The target is the Fe-S cluster assembly iron-binding protein IscA from Nocardioides.

Target sequence: MLALTDNATEIVNKLTEEVPGISALRIATEPDGESLSVSPAEAAAPDDVVLEQDGATIYVDQPASEFLSDKILDGGVDEEGNIQFALGQQA

Starting nanobody, numbered sequentially: QVQLQESGGGLVQPGGSLRLSCAASGRIGRIHNMSWFRQAPGKEREFVAVAFVENGKLFYADSVQGRFTVSRDDAKNTVYLQMNSLKPEDTAVYYCAILASAEGVILARYWGQGTQVTVSA

The two are predicted to dock like this:
């Protein structure tokens, strides 16, 4: 199951608190079946897996949930104050 | 790699109007929303307005509801903020932000440099 770092959790909570119309991030499989997309979401789609950690909510479509089973979502802030998310491997 | 440039700030009398623009340039992935924040001296940066690309929804902070209008020009990757009935309390540096997919990361939020709006008699 996808895991979130504390950093990722904090940043997701900040985005959802700061900006109306964002309740979660959603990770989905692109139509080509080869890549993932991440976007802000107000609600889960039918059949999404719902992940909750310390107030942060992530929706994951079914194909992506299997791929992400050994992944960790991390977040960070760069030197210019911009927010970024990246995937890594769970230990 | 992604740059945001705000314009349209300035000095205006109470009750006046200004129109801010923010153009995004560079290697931009899918844009999910475009938003405006502001920061007054000695205060934290606060949300003003957001326009969502996919569903077209618009949201506003309570303090500007009914006075400000956010809009977008998709062809130009540009977001606008029409500010009417300006009050001294609207004095701040206004920042544009976009939430977008980017190379090397799966999602990012980028900030502009800011444009000063001053509302003074």
């Amino acid at each position: 199951m996808l895991a979130l770092t504390d950093n990722a959790t904090e940043i997701v909570n900040k985005l959802t608190e700061e900006v109306p119309g964002i309740s979660a991030l959603r990770i989905a499989t692109e139509p080509d079946g080869e890549s993932l997309s991440v976007s802000p979401a107000e609600a889960a789609a039918p059949d999404d897996v719902v992940l909750e950690q310390d107030g942060a909510t992530i929706y994951v479509d079914q194909p992506a949930s299997e791929f992400l089973s050994d992944k960790i979502l991390d977040g960070g802030v760069d030197e210019e104050g911009n927010i970024q998310f990246a995937l890594g491997q769970q230990a | 790699q992604v740059q945001l440039q705000e314009s349209g700030g300035g000095l205006v009398q109470p009750g006046g109007s200004l129109r801010l623009s923010c153009a995004a340039s560079g290697r931009i992935g899918r844009i999910h929303n475009m938003s405006w924040f502001r920061q007054a001296p000695g205060k934290e940066r606060e949300f003003v307005a957001v326009a969502f690309v996919e569903n077209g929804k618009l949201f506003y902070a309570d303090s500007v509801q009914g006075r400000f209008t956010v809009s977008r020009d998709d062809a130009k990757n540009t977001v606008y903020l029409q500010m009417n009935s300006l009050k001294p309390e609207d004095t701040a540096v206004y920042y544009c932000a976009i939430l977008a997919s980017a190379e090397g990361v799966i999602l990012a939020r980028y900030w502009g440099q800011g444009t000063q709006v001053t509302v003074s008699a």

All structures and binding outcomes here are computed predictions, and none has been measured.

If the nanobody takes F59L+S101K+Y110F, the new design is predicted to roughly match the starting parent. L59 keeps target P20 but loses G21, and binder F52 also slips off P20. Position 101 gives up only a faint contact with target V38, while F110 meets target N82 as tyrosine did, suggesting that the hydroxyl is dispensable. The parent stays.

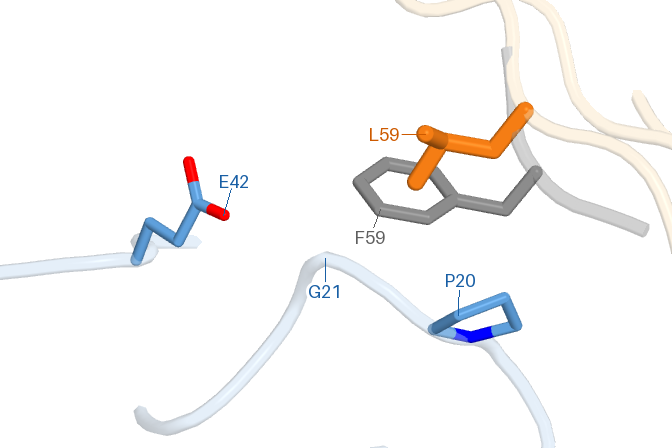
F59L near target P20, G21 and E42, with the old side chain gray, the new one orange and target residues blue. Only one of the repeated predictions is pictured each time, with dashes for its possible hydrogen bonds; the text counts only contacts that most of the models share.

Under H32N+V50P, predicted affinity falls steeply, and no reliable bound structure emerges. In the parent, H32 hydrogen-bonds to the backbone of target V38 and rests on S39 and P40, while V50 touches target V19. Asparagine offers less surface than a ring, and proline may distort the nanobody's strand, so either could be responsible.

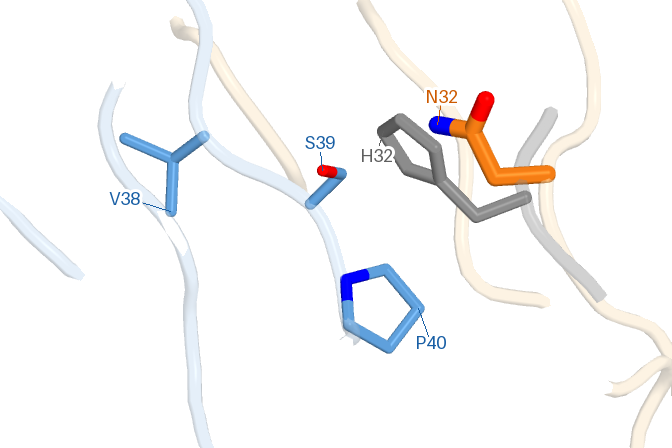
H32N laid onto the parent's pose, with target V38, S39 and P40.

When F52W+K57T is applied, binding is expected to weaken. In CDR2, F52 lies across target P20, G21, I22 and P40, but the bulkier tryptophan retains only I22 and P40. Short, uncharged T57 cannot replace the salt bridge from K57 to target E42. Both losses plausibly count, and the parent is kept.

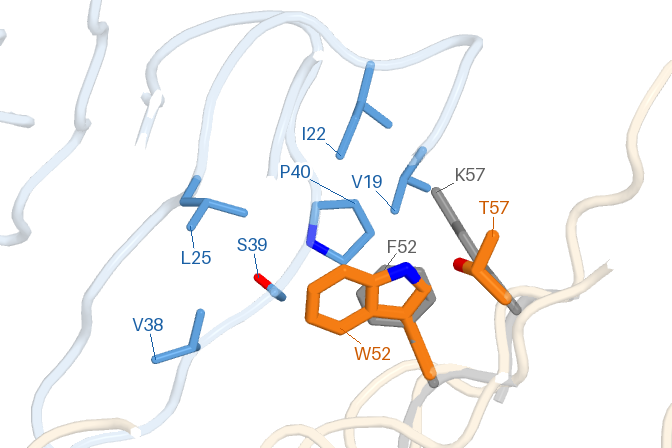
F52W+K57T, with the parent laid onto the new pose, near target V19, I22 and P40.

If we introduce N33R+L99A+A108L, the prediction is much looser binding, with no dependable placement on the target. Alanine removes most of the side chain that L99 sets against target P40. N33 only grazes target I22 and P40, as A108 does I83 and Q84, yet a light contact need not mean room for a larger residue.

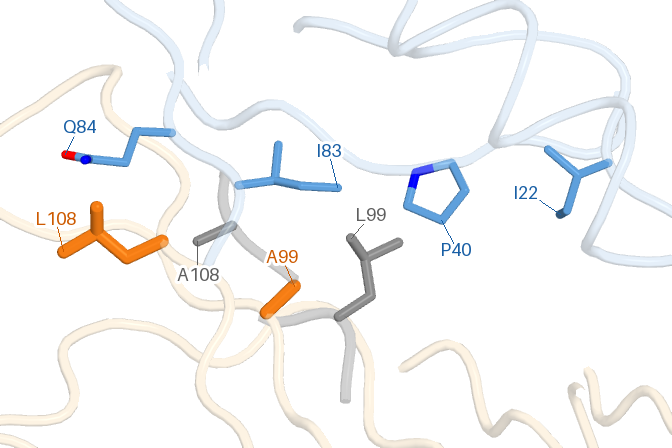
A108L and L99A, with target I22, P40, I83 and Q84.

If V105L+I106W+L107W goes ahead, the parent is predicted to remain far the better binder. The parent's CDR3 runs along a target strand: V105 touches Q84, and I106 and L107 both contact V38 and form backbone hydrogen bonds with F85. Adjacent tryptophans may crowd this pairing, though the modelled complex is too uncertain to show it.

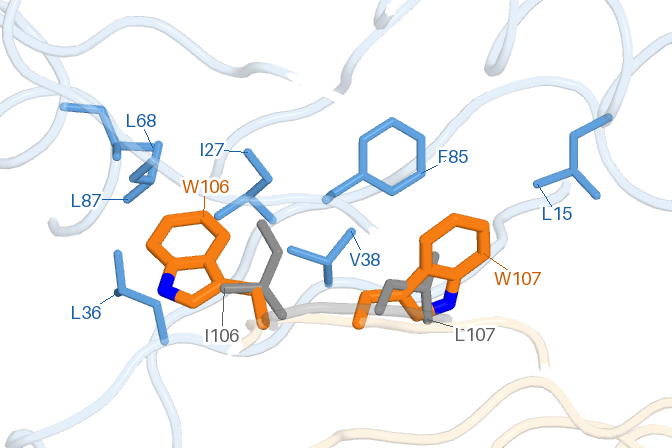
L107W and I106W, with target residues including V38, F85 and L87.

Under H32L+S101K+L107Y, computed affinity drops sharply and the binding arrangement is unresolved. Leucine lacks the side-chain hydrogen bond of H32, and tyrosine brings bulk and a hydroxyl to the nonpolar site formed by target L25, V38 and F85. S101K appeared earlier in a neutral design, making the other mutations likelier culprits.

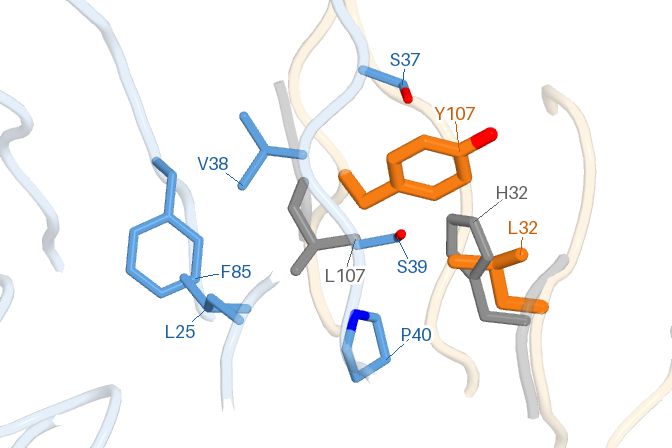
L107Y and H32L, with target L25, V38, S39, P40 and F85.

When R30N+L107I+R109H is applied, binding is predicted to weaken greatly. I107 still touches target F85 but loses the backbone bond to it, along with the L25 and V38 contacts. H109 only brushes the surface, forfeiting arginine's salt bridge to target E18 and its backbone bond to I83. These losses probably outweigh that of binder R30's faint contact with target E30.

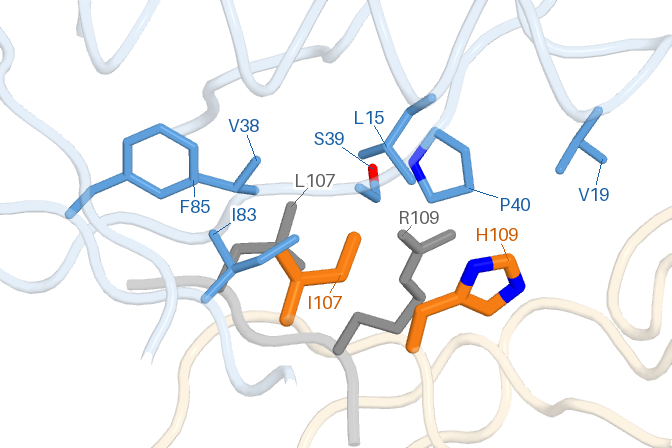
L107I and R109H, with target L15, V19, V38, I83 and F85.

If we introduce V50K+V105F+L107V, we expect far looser binding, and the nanobody finds no convincing position. Lysine puts a charge where V50 met nonpolar target V19, phenylalanine adds bulk beside target Q84, and valine shortens the reach toward target L25 and V38. Their effects cannot be separated.

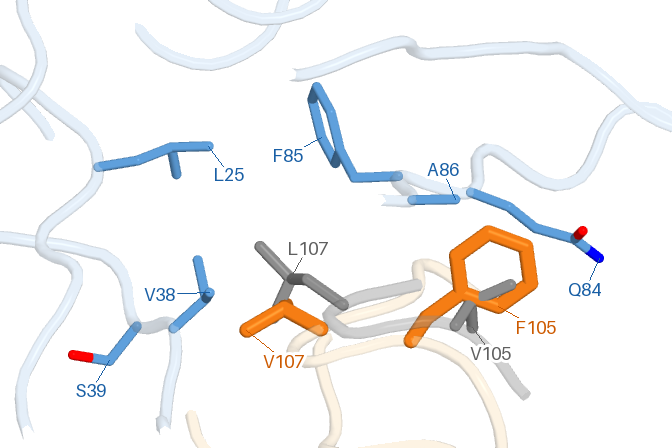
L107V and V105F laid onto the parent's pose, with target L25, V38, Q84 and F85.

If L99G goes ahead alone, the parent is predicted to stay far ahead, with no trustworthy complex for the variant. Glycine removes the side chain touching target P40 and may loosen the base of CDR3. This isolated change suggests that position 99 needs hydrophobic bulk, which would also fit the earlier design containing alanine.

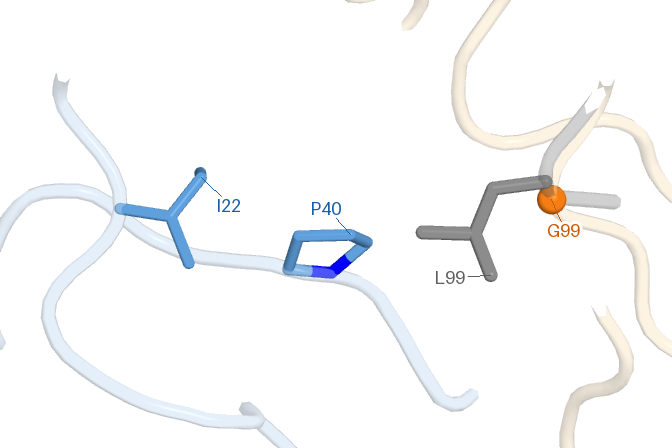
L99G, with target I22 and P40.

Under F52M, predicted affinity goes down. Methionine keeps target P40 but leaves P20, G21 and I22, and binder V105 loses target Q84. Together with the tryptophan design, this suggests that the loop prefers a flat ring of about phenylalanine's size.

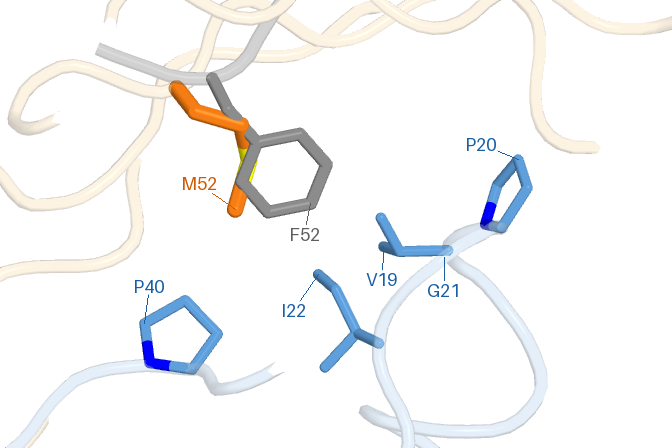
F52M, with target P20, G21, I22 and P40.

When H32Y+F52Y+L99F is applied, binding is predicted to strengthen, and this design becomes the parent. Y52 lies on target P20, G21 and I22 and adds a hydrogen bond to the P20 backbone. F99 extends from target P40 to L15 and I22, apparently filling a hydrophobic patch more fully. Y32 retains target S39 and P40 without the bond to V38. Binder L107 trades target L25 for S39 and P40, and binder F37 leaves target E18. The credit belongs to the combination.

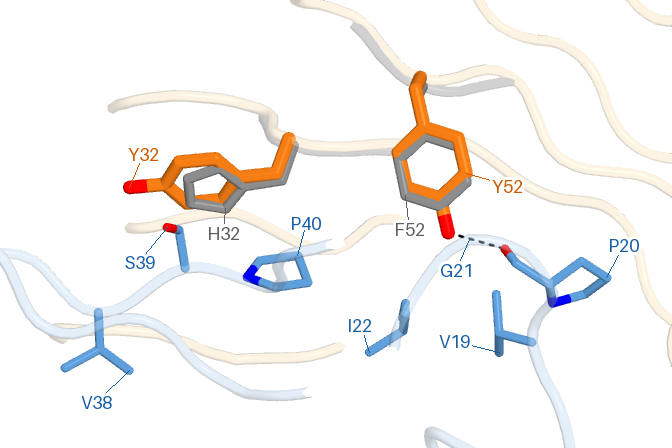
F52Y and H32Y, with target P20, G21, I22, V38, S39 and P40.

If we introduce E103P, the predicted result is much looser binding. Neither residue at this CDR3 position touches the target steadily, and hydrogen bonds actually appear from binder Y32 to target V38 and from binder I106 to target F85. The contacts do not explain the drop, although proline may restrict the loop unfavorably.

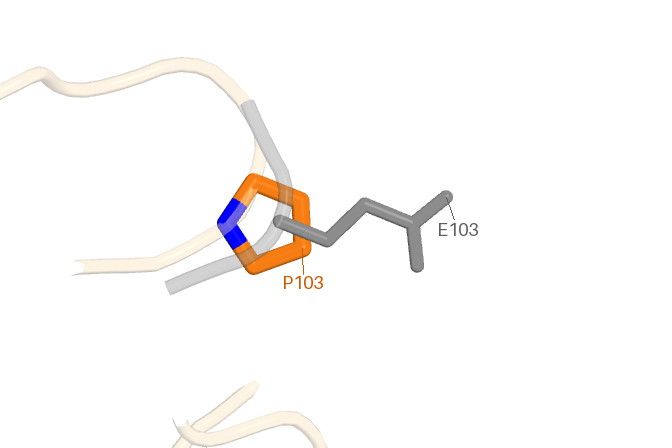
E103P, with no target residue close enough to be drawn.

If N33R+I106L+L107Y goes ahead, the parent is expected to bind far better, and the variant has no reliable placement. I106 touches target V38, while L107 fits among target V38, S39, P40 and F85. Tyrosine may overfill that space, and arginine may crowd target I22 and P40, but no mutation is isolated.

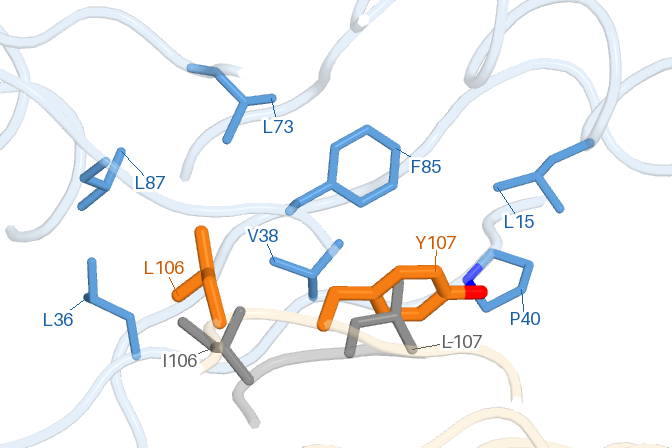
L107Y and I106L, with target residues including V38, P40 and F85.

Under A108G, computed affinity goes up, and the mutation is carried forward. Alanine rested against target Q84, whereas glycine only skims I83 and Q84, and binder F37 regains target E18. Removing the methyl group may let CDR3 settle more comfortably along the target strand, though the contacts alone do not establish this.

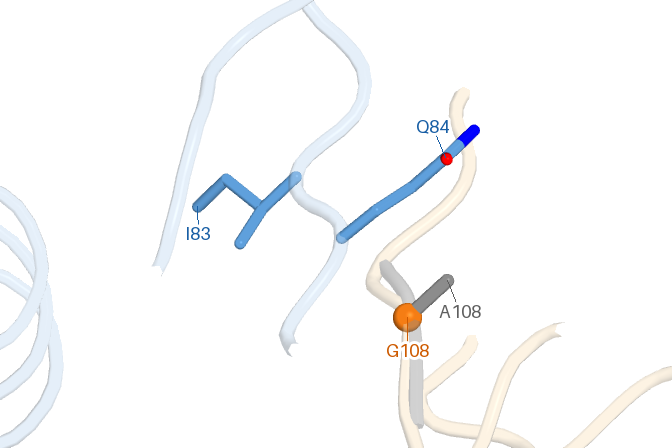
A108G, with target I83 and Q84.

When I106F is applied, binding is expected to weaken substantially. Phenylalanine keeps target V38, reaches L87 and gains a backbone bond to F85, but no longer nestles against F85. Binder F37 also loses target E18. The large ring may shift the nanobody at a cost that its new contacts cannot repay, and the parent stays.

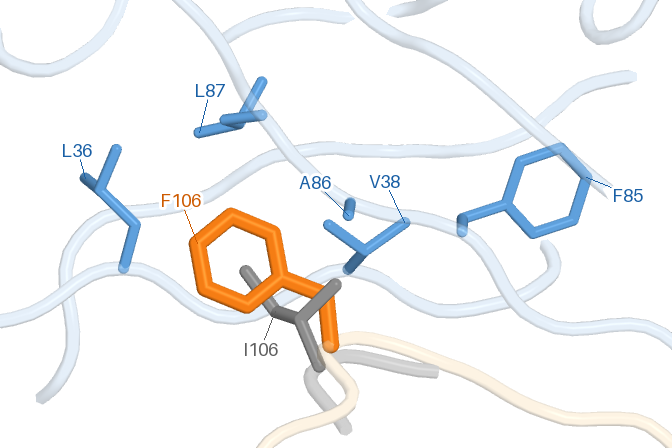
I106F, with target V38, F85 and L87.

If we introduce N33G+I106P, the prediction is tighter binding, giving a new parent. P106 keeps target V38 and F85 and adds A86. G33 gives up weak contacts with target I22 and P40, while binder V50 and F99 both gain target V19. Proline may hold CDR3 in a suitable shape, and glycine may make room for closer approach, but their contributions are not separated.

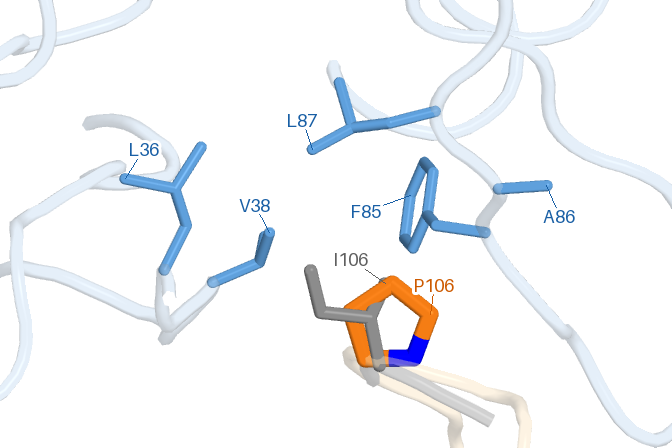
I106P, with target V38, F85 and A86.

If Y110D goes ahead, the parent is predicted to remain much the better binder. Tyrosine lies against target N82 and Q84, whereas aspartate makes only slight contact with N82. A new hydrogen bond from binder N55 to target E42 does not compensate. Since phenylalanine was tolerated earlier, the aromatic surface probably matters, and the added negative charge may also hurt.

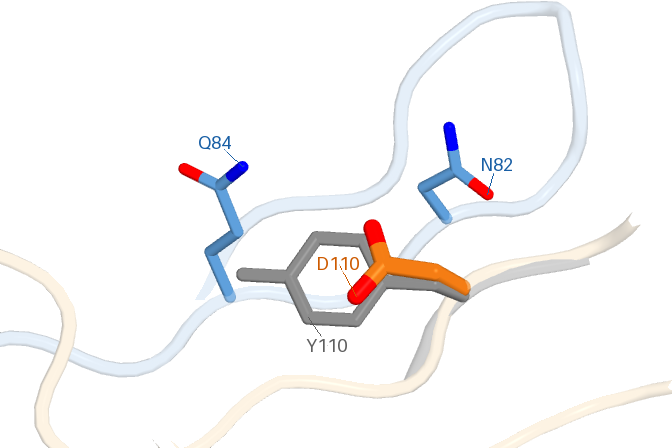
Y110D, with target N82 and Q84.

The best design carries H32Y+N33G+F52Y+L99F+I106P+A108G. It has a confidently modelled interface and is predicted to bind far better than the starting nanobody.

Final sequence: QVQLQESGGGLVQPGGSLRLSCAASGRIGRIYGMSWFRQAPGKEREFVAVAYVENGKLFYADSVQGRFTVSRDDAKNTVYLQMNSLKPEDTAVYYCAIFASAEGVPLGRYWGQGTQVTVSA

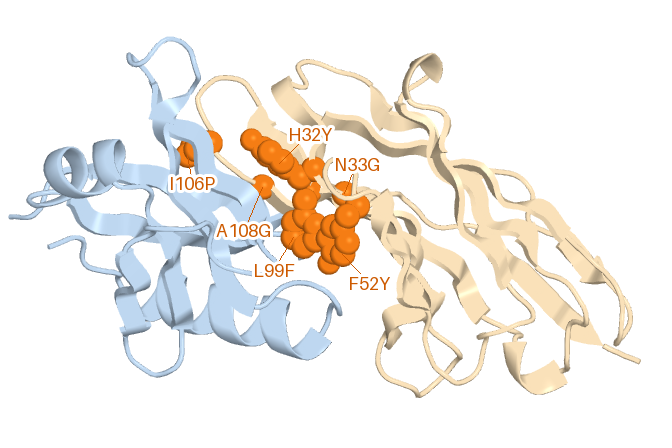
The final complex, with the target pale blue, the binder pale orange and the side chains that differ from the start as orange spheres.

The predictions favor aromatic cover for the target's P20 loop and the surface around P40. Binder Y52 supplies a ring and a hydrogen bond at P20, F99 spans target L15, V19, I22 and P40, and Y32 rests on target S39 and P40. Binder F47, V50 and F59 add nonpolar contacts around target V19 to G21.

Along the target strand, they favor a closely fitting CDR3, with compact proline at 106, leucine at 107, glycine at 108 and an aromatic ring at 110. Binder L107 and R109 pair with the backbone of target F85 and I83, and binder W111 bonds to target G81 and N82. Positive charges on binder R109 and K57 complement target E18 and E42.

The clearest changes to avoid, each tested alone, are M52, G99, P103, F106 and D110 in the binder. Every replacement of L107 also belongs to a design predicted to bind much worse, though always alongside other mutations, so keeping leucine is the cautious choice.